# Mutating a nanobody against a DUF4351 protein

The target is a DUF4351 domain-containing protein from *Chamaesiphon* sp. The nanobody is modelled against a largely helical site where leucines lie among acidic and small polar residues.

Target sequence: MNLSPLYLEQIDIATQKGRNEEGKSLMIRMLTRKLGKLDADSIELINSLSLESIESLGDALLDFNTTDDLTAWLDKSLSGIQ

Starting nanobody: QVQLVESGGGLVQTGGSLRLSCAASGRTSSIKLIGWFRQAPGKEREFVSSIIWALGIAFYANSVKGRFTISRDNAKNTVYLQMNSLKAEDTAVYYCAALVTGIHRFRRPERYDYWGQGTQVTVSS

Predicted structure:
Amino acid sequence: MNLSPLYLEQIDIATQKGRNEEGKSLMIRMLTRKLGKLDADSIELINSLSLESIESLGDALLDFNTTDDLTAWLDKSLSGIQ
Amino acid sequence: QVQLVESGGGLVQTGGSLRLSCAASGRTSSIKLIGWFRQAPGKEREFVSSIIWALGIAFYANSVKGRFTISRDNAKNTVYLQMNSLKAEDTAVYYCAALVTGIHRFRRPERYDYWGQGTQVTVSS
Repeated sequence: MNLSPLYLEQIDIATQKGRNEEGKSLMIRMLTRKLGKLDADSIELINSLSLESIESLGDALLDFNTTDDLTAWLDKSLSGIQ
Repeated sequence: QVQLVESGGGLVQTGGSLRLSCAASGRTSSIKLIGWFRQAPGKEREFVSSIIWALGIAFYANSVKGRFTISRDNAKNTVYLQMNSLKAEDTAVYYCAALVTGIHRFRRPERYDYWGQGTQVTVSS
């Protein structure tokens, strides 16, 4: 079977999307275990994060103690405050 | 502070389309998120859609997903809500609202401090 360059590009795009979705799912589980049940808005915001932001959240969660810490992190990450 | 003015409401038949605009003025650099809400007679305001000002990331209520599209024109400080495949249940006064202190709990109308005056959308069968 000969694969066209366009088909190979579509496979790569789908693979990266799959990794991103797994990272978000794992992150939500880890945050839930550490902080307790997350509200729906926090889950929705996490699901909107880029892969880079998910990785940064993974580093930051080590310092979280409450869901307020998560909320503050999400506000900073997504609102563009520098 | 921030002022918001909605426009684009009107009467449309089921299956039709409307485009709402929310023009922001004043201290627009403080805006973190613009949300659209709607209120039918005798009902509470409900979340429709929102957009993160800086990043353009959009969120939708399940009842409008796939039919409505929110967007922002950075040059005009204006947010648009394109409403397609309109249904009778979409009849309501539509409000835009702004968050300036963060983006959490953006689906809750009591969270928002700045509101437009609303524009009526009526969908007739």

Numbering runs sequentially along each chain, not by an antibody scheme. Initially, the nanobody's CDR2 meets target Glu44, Leu45, Ser48 and Leu78, CDR3 reaches from Asp41 to Asp75 and Leu78, and CDR1 touches Ser79.

All structures and binding effects here come from computed models of the complex, not from measurement. Each variant is compared with the reference, the best design so far.

## F59S + R107H

This pair is predicted to be strongly deleterious. In the reference, binder Phe59 in CDR2 rests against target Glu44, Leu45 and Ser48, while Arg107 in CDR3 forms a salt bridge with Glu44. The variant cannot be placed reliably on the target, and the two mutations' effects cannot be separated.

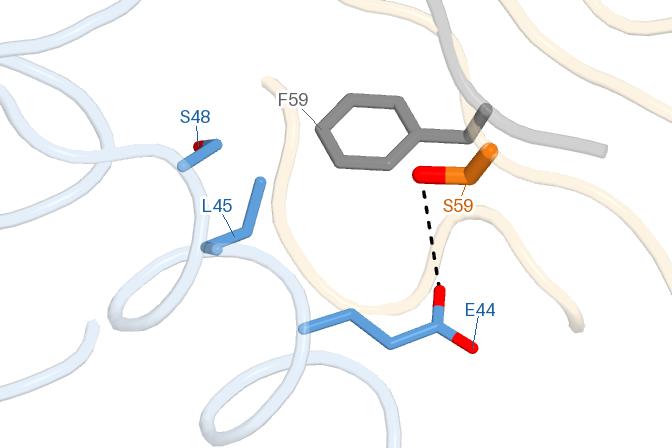
F59S beside target Glu44, Leu45 and Ser48, with the old side chain gray, the new one orange and target residues blue. Dashes in these pictures mark polar contacts in a single prediction; a bond that most other predictions lack is treated as absent in the text.

## F59E

F59E alone is also predicted to be strongly deleterious, leaving no dependable model of the complex. Glutamate removes the ring that covered target Leu45 and would bring negative charge near Glu44, both plausible costs.

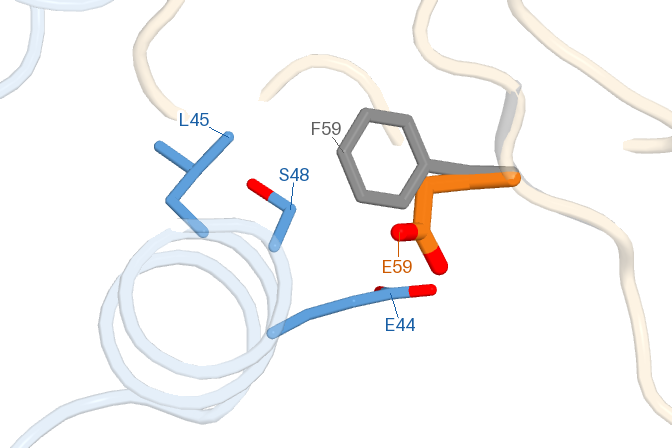
F59E laid onto the earlier design's pose, near target Glu44, Leu45 and Ser48.

## I103T

A large deleterious effect is predicted for I103T in CDR3. The isoleucine contacts target Leu45, Asp75 and Leu78, and its backbone hydrogen-bonds to Asp75. The variant's placement is uncertain, but threonine's hydroxyl probably suits the space between two leucines poorly.

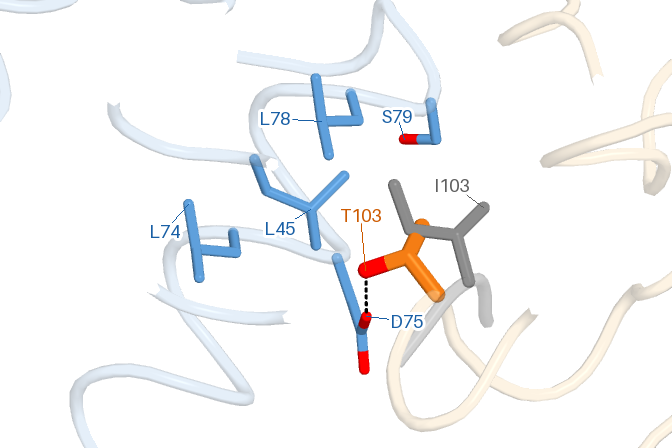
I103T among target Leu45, Leu74, Asp75 and Leu78.

## I103K

Lysine at the same position is likewise predicted to be strongly deleterious. It could in principle pair with target Asp75, yet no reliable binding mode emerges. Together with threonine, this suggests that the position needs a nonpolar side chain.

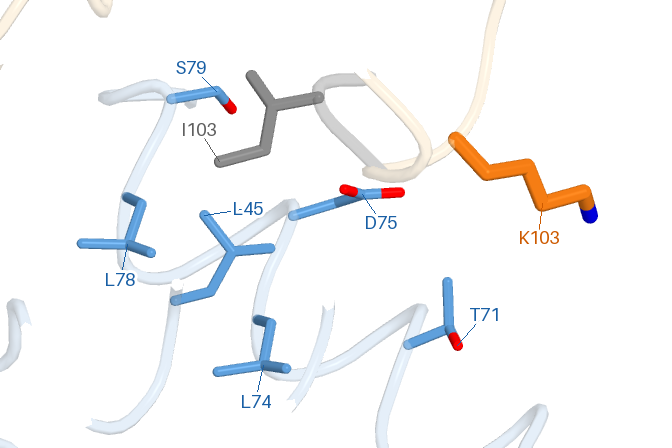
I103K laid onto the earlier design's pose, near target Leu45, Asp75 and Leu78.

## G102Y

G102Y in CDR3 is predicted to be neutral. Glycine only grazes target Asp75, whereas tyrosine lies against it, and binder Lys32 gains a salt bridge to the same aspartate. Added contacts need not improve a design, and the starting nanobody remains the reference.

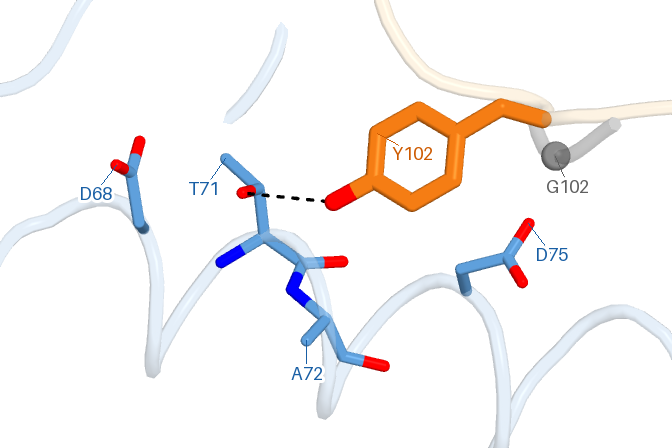
G102Y beside target Asp68, Thr71, Ala72 and Asp75.

## L33M + I103V

Together, these mutations are predicted to be beneficial, and both enter the reference. Position 33 in CDR1 has no consistent target contact before or after. Val103 keeps isoleucine's contacts with target Leu45 and Leu78 and the backbone bond to Asp75, but no longer packs against that aspartate. Binder His104 now does, and Phe106 gains contact with target Asp41. Valine preserves the nonpolar character, although neither mutation can be credited alone.

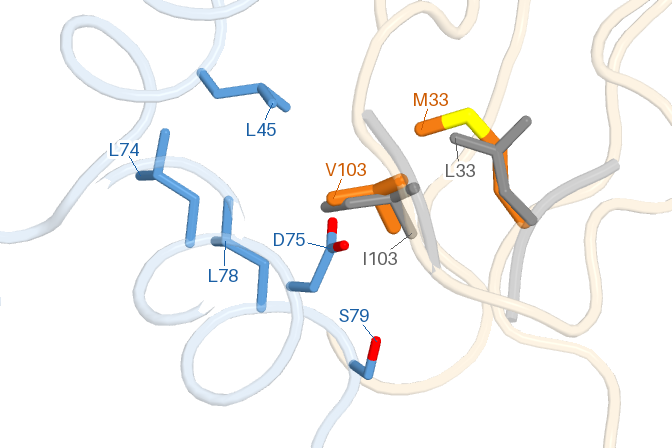
I103V and L33M, with target Leu45, Leu74, Asp75 and Leu78.

## F59Y + G102W

The prediction for this pair is strongly deleterious. Tyrosine adds a hydroxyl to the ring facing target Glu44, Leu45 and Ser48, while tryptophan adds bulk where glycine brushes Asp75 and Ser79. Either could crowd the interface, but without a trustworthy model the cause stays open.

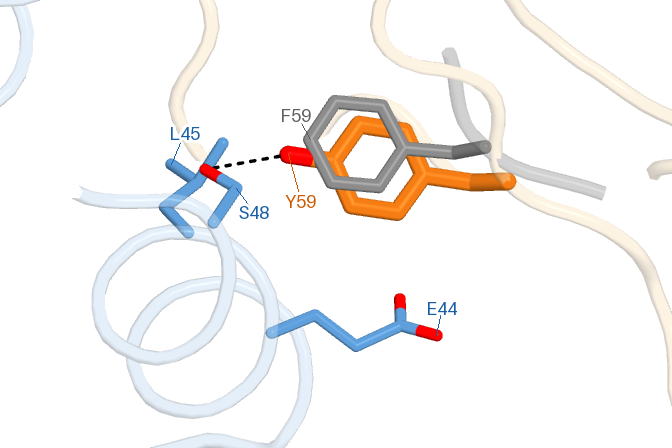
F59Y beside target Glu44, Leu45 and Ser48.

## R105F

R105F in CDR3 is predicted to be deleterious. The reference's arginine only skims target Asp41, while phenylalanine makes a backbone hydrogen bond to it. However, binder His104 trades its packing and a hydrogen bond at target Asp75 for contacts with Ser42 and Leu45. That rearrangement may outweigh the gain.

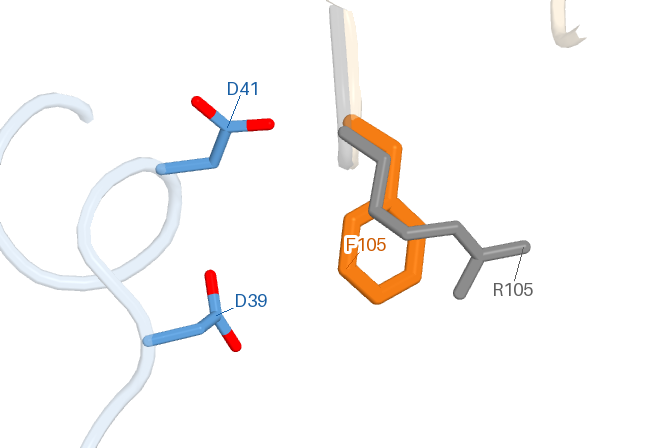
R105F near target Asp39 and Asp41.

## H104T

H104T in CDR3 is predicted to be beneficial and is carried forward. Threonine retains histidine's contacts with target Thr71 and Asp75, including the hydrogen bonds, and also reaches Leu45 and Leu74. Its hydroxyl and methyl groups seem well matched to a spot where an aspartate borders leucines. Elsewhere, binder Lys32 gains contact with target Ile81.

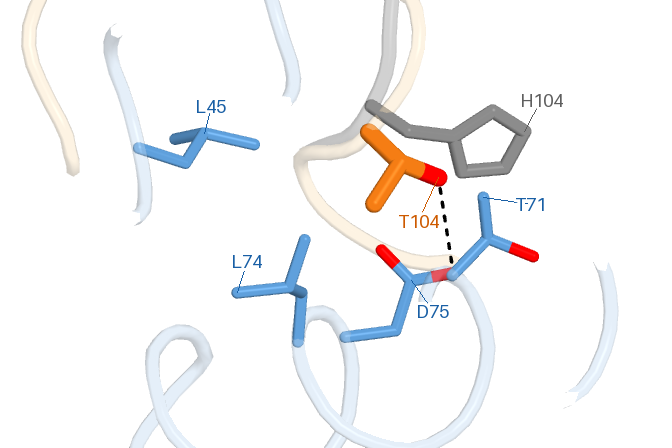
H104T among target Leu45, Thr71, Leu74 and Asp75.

## F106R

Replacing Phe106 in CDR3 with arginine is predicted to be strongly deleterious. The ring lies against target Asp41, Glu44 and Leu45. Arginine forms salt bridges with both acids and still touches Leu45, but neighboring packing is lost: binder Val103 with target Leu45, Thr104 with Leu74, and Arg107 with Asp41. Charge pairing apparently cannot make up for a less snug loop.

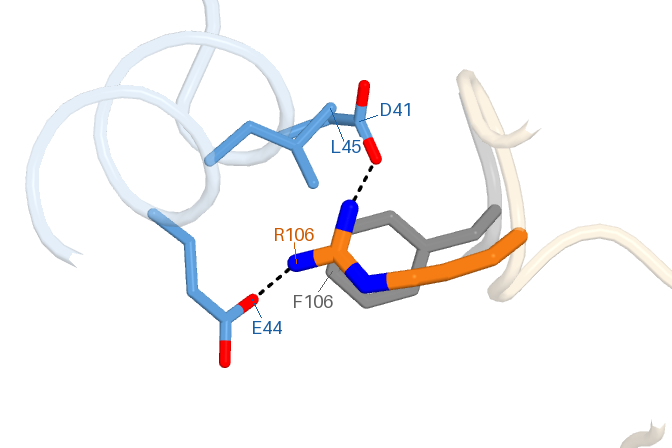
F106R beside target Asp41, Glu44 and Leu45.

## A54Q

A neutral effect is predicted for A54Q in CDR2, so the reference keeps alanine. Both residues make only glancing contact with target Ser79, consistent with a peripheral position that contributes little.

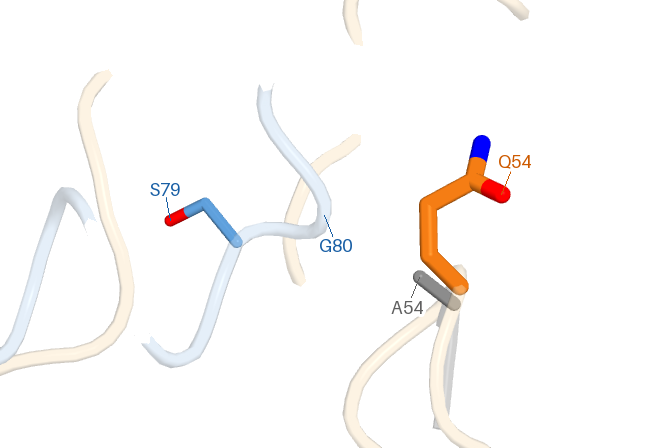
A54Q near target Ser79 and Gly80.

## R105F

On the current reference, R105F is predicted to be beneficial and is kept. Arginine hardly engages target Asp41 and Thr71, whereas phenylalanine settles against Asp39 and Thr71. Binder Arg107 gains a backbone hydrogen bond to target Asp41, although Ile57 in CDR2 loses contact with Ser48.

Only H104T distinguishes this background from the one where R105F was predicted to be deleterious. Threonine may stay anchored on Asp75 where histidine shifted. A rejected mutation can be worth revisiting once a neighbor changes.

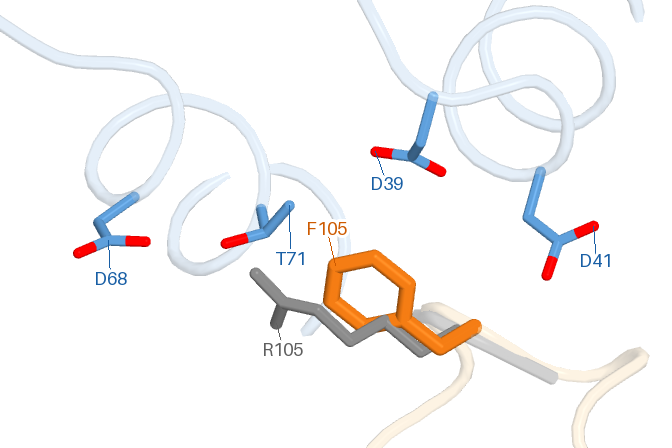
R105F near target Asp39, Asp41, Asp68 and Thr71.

## G102Y

This time, G102Y is predicted to be strongly deleterious. Glycine lightly touches target Asp75 and Ser79, and the tyrosine variant has no reliable placement, so contacts cannot explain the result. The mutations accumulated since its neutral showing may leave less room for a ring.

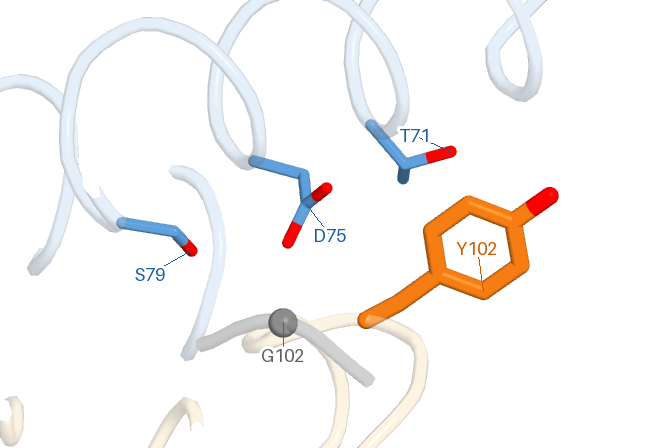
G102Y beside target Thr71, Asp75 and Ser79.

## T104R

For T104R, the predicted effect is strongly deleterious. Threonine fits against target Leu45, Thr71 and Leu74 while hydrogen-bonding to Asp75, and no convincing complex emerges with arginine. Its charge complements the aspartate, but it is probably too long for this partly nonpolar space.

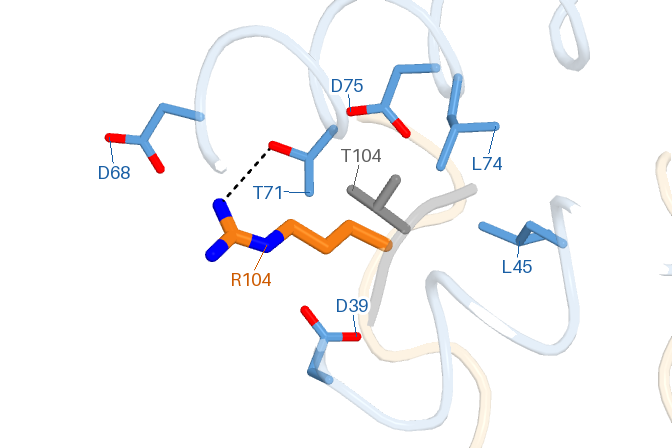
T104R among target Leu45, Thr71, Leu74 and Asp75.

## R107S

R107S is predicted to be beneficial and joins the reference. Arginine packs against target Asp41 and forms salt bridges with Asp41 and Glu44. Serine gives these up, keeps the backbone bond to Asp41 and adds a side-chain hydrogen bond to it. Binder Ile57 also regains target Ser48, suggesting that the smaller residue lets the surfaces fit more closely.

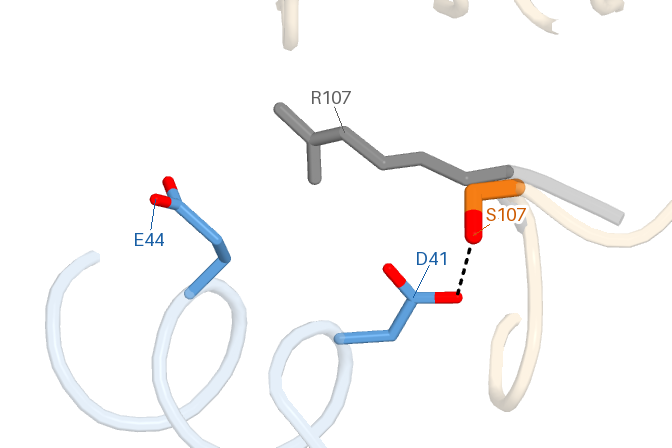
R107S beside target Asp41 and Glu44.

## F106R

With serine next door, F106R is again predicted to be strongly deleterious. Arginine keeps the backbone bond to target Asp41 and forms salt bridges with Asp41 and Glu44, but loses phenylalanine's contact with Leu45. New contacts from binder Lys32 to target Ile81 and from Val103 to Ser79 do not compensate. Both F106R variants lose some packing on Leu45, a possible shared cause.

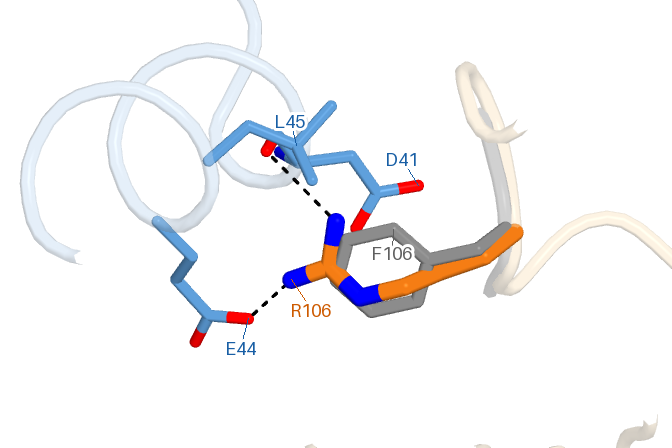
F106R with target Asp41, Glu44 and Leu45.

## The resulting design

The best design carries L33M + I103V + H104T + R105F + R107S. It is predicted to be far better than the start, with a confidently modelled interface.

Final nanobody: QVQLVESGGGLVQTGGSLRLSCAASGRTSSIKMIGWFRQAPGKEREFVSSIIWALGIAFYANSVKGRFTISRDNAKNTVYLQMNSLKAEDTAVYYCAALVTGVTFFSRPERYDYWGQGTQVTVSS

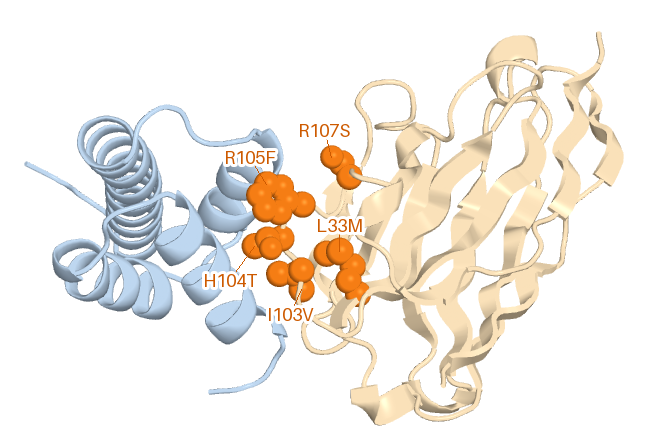
The whole final complex, with the target pale blue, the binder pale orange and side chains that differ from the start as orange spheres.

## What this target wants from a binder

The predictions favor nonpolar cover for the target's leucines. Binder Phe59, Val103 and Phe106 surround target Leu45, while Val103 joins the untested Ile52 and Leu55 against Leu78. Phenylalanine is also favored at binder position 105, against target Asp39 and Thr71, when position 104 is threonine rather than histidine.

At the target's aspartates, the models prefer short side chains with hydroxyl groups, supported by backbone hydrogen bonds: binder Thr104 for Asp75 and Ser107 for Asp41.

They disfavor glutamate at binder position 59, polar or charged residues at 103, arginine at 104 or 106, and tyrosine at 102 in the final loop. Salt bridges have a place, as binder Arg111 shows with target Asp75, but even on this acidic surface the predictions favor preserving close packing over adding positive charge.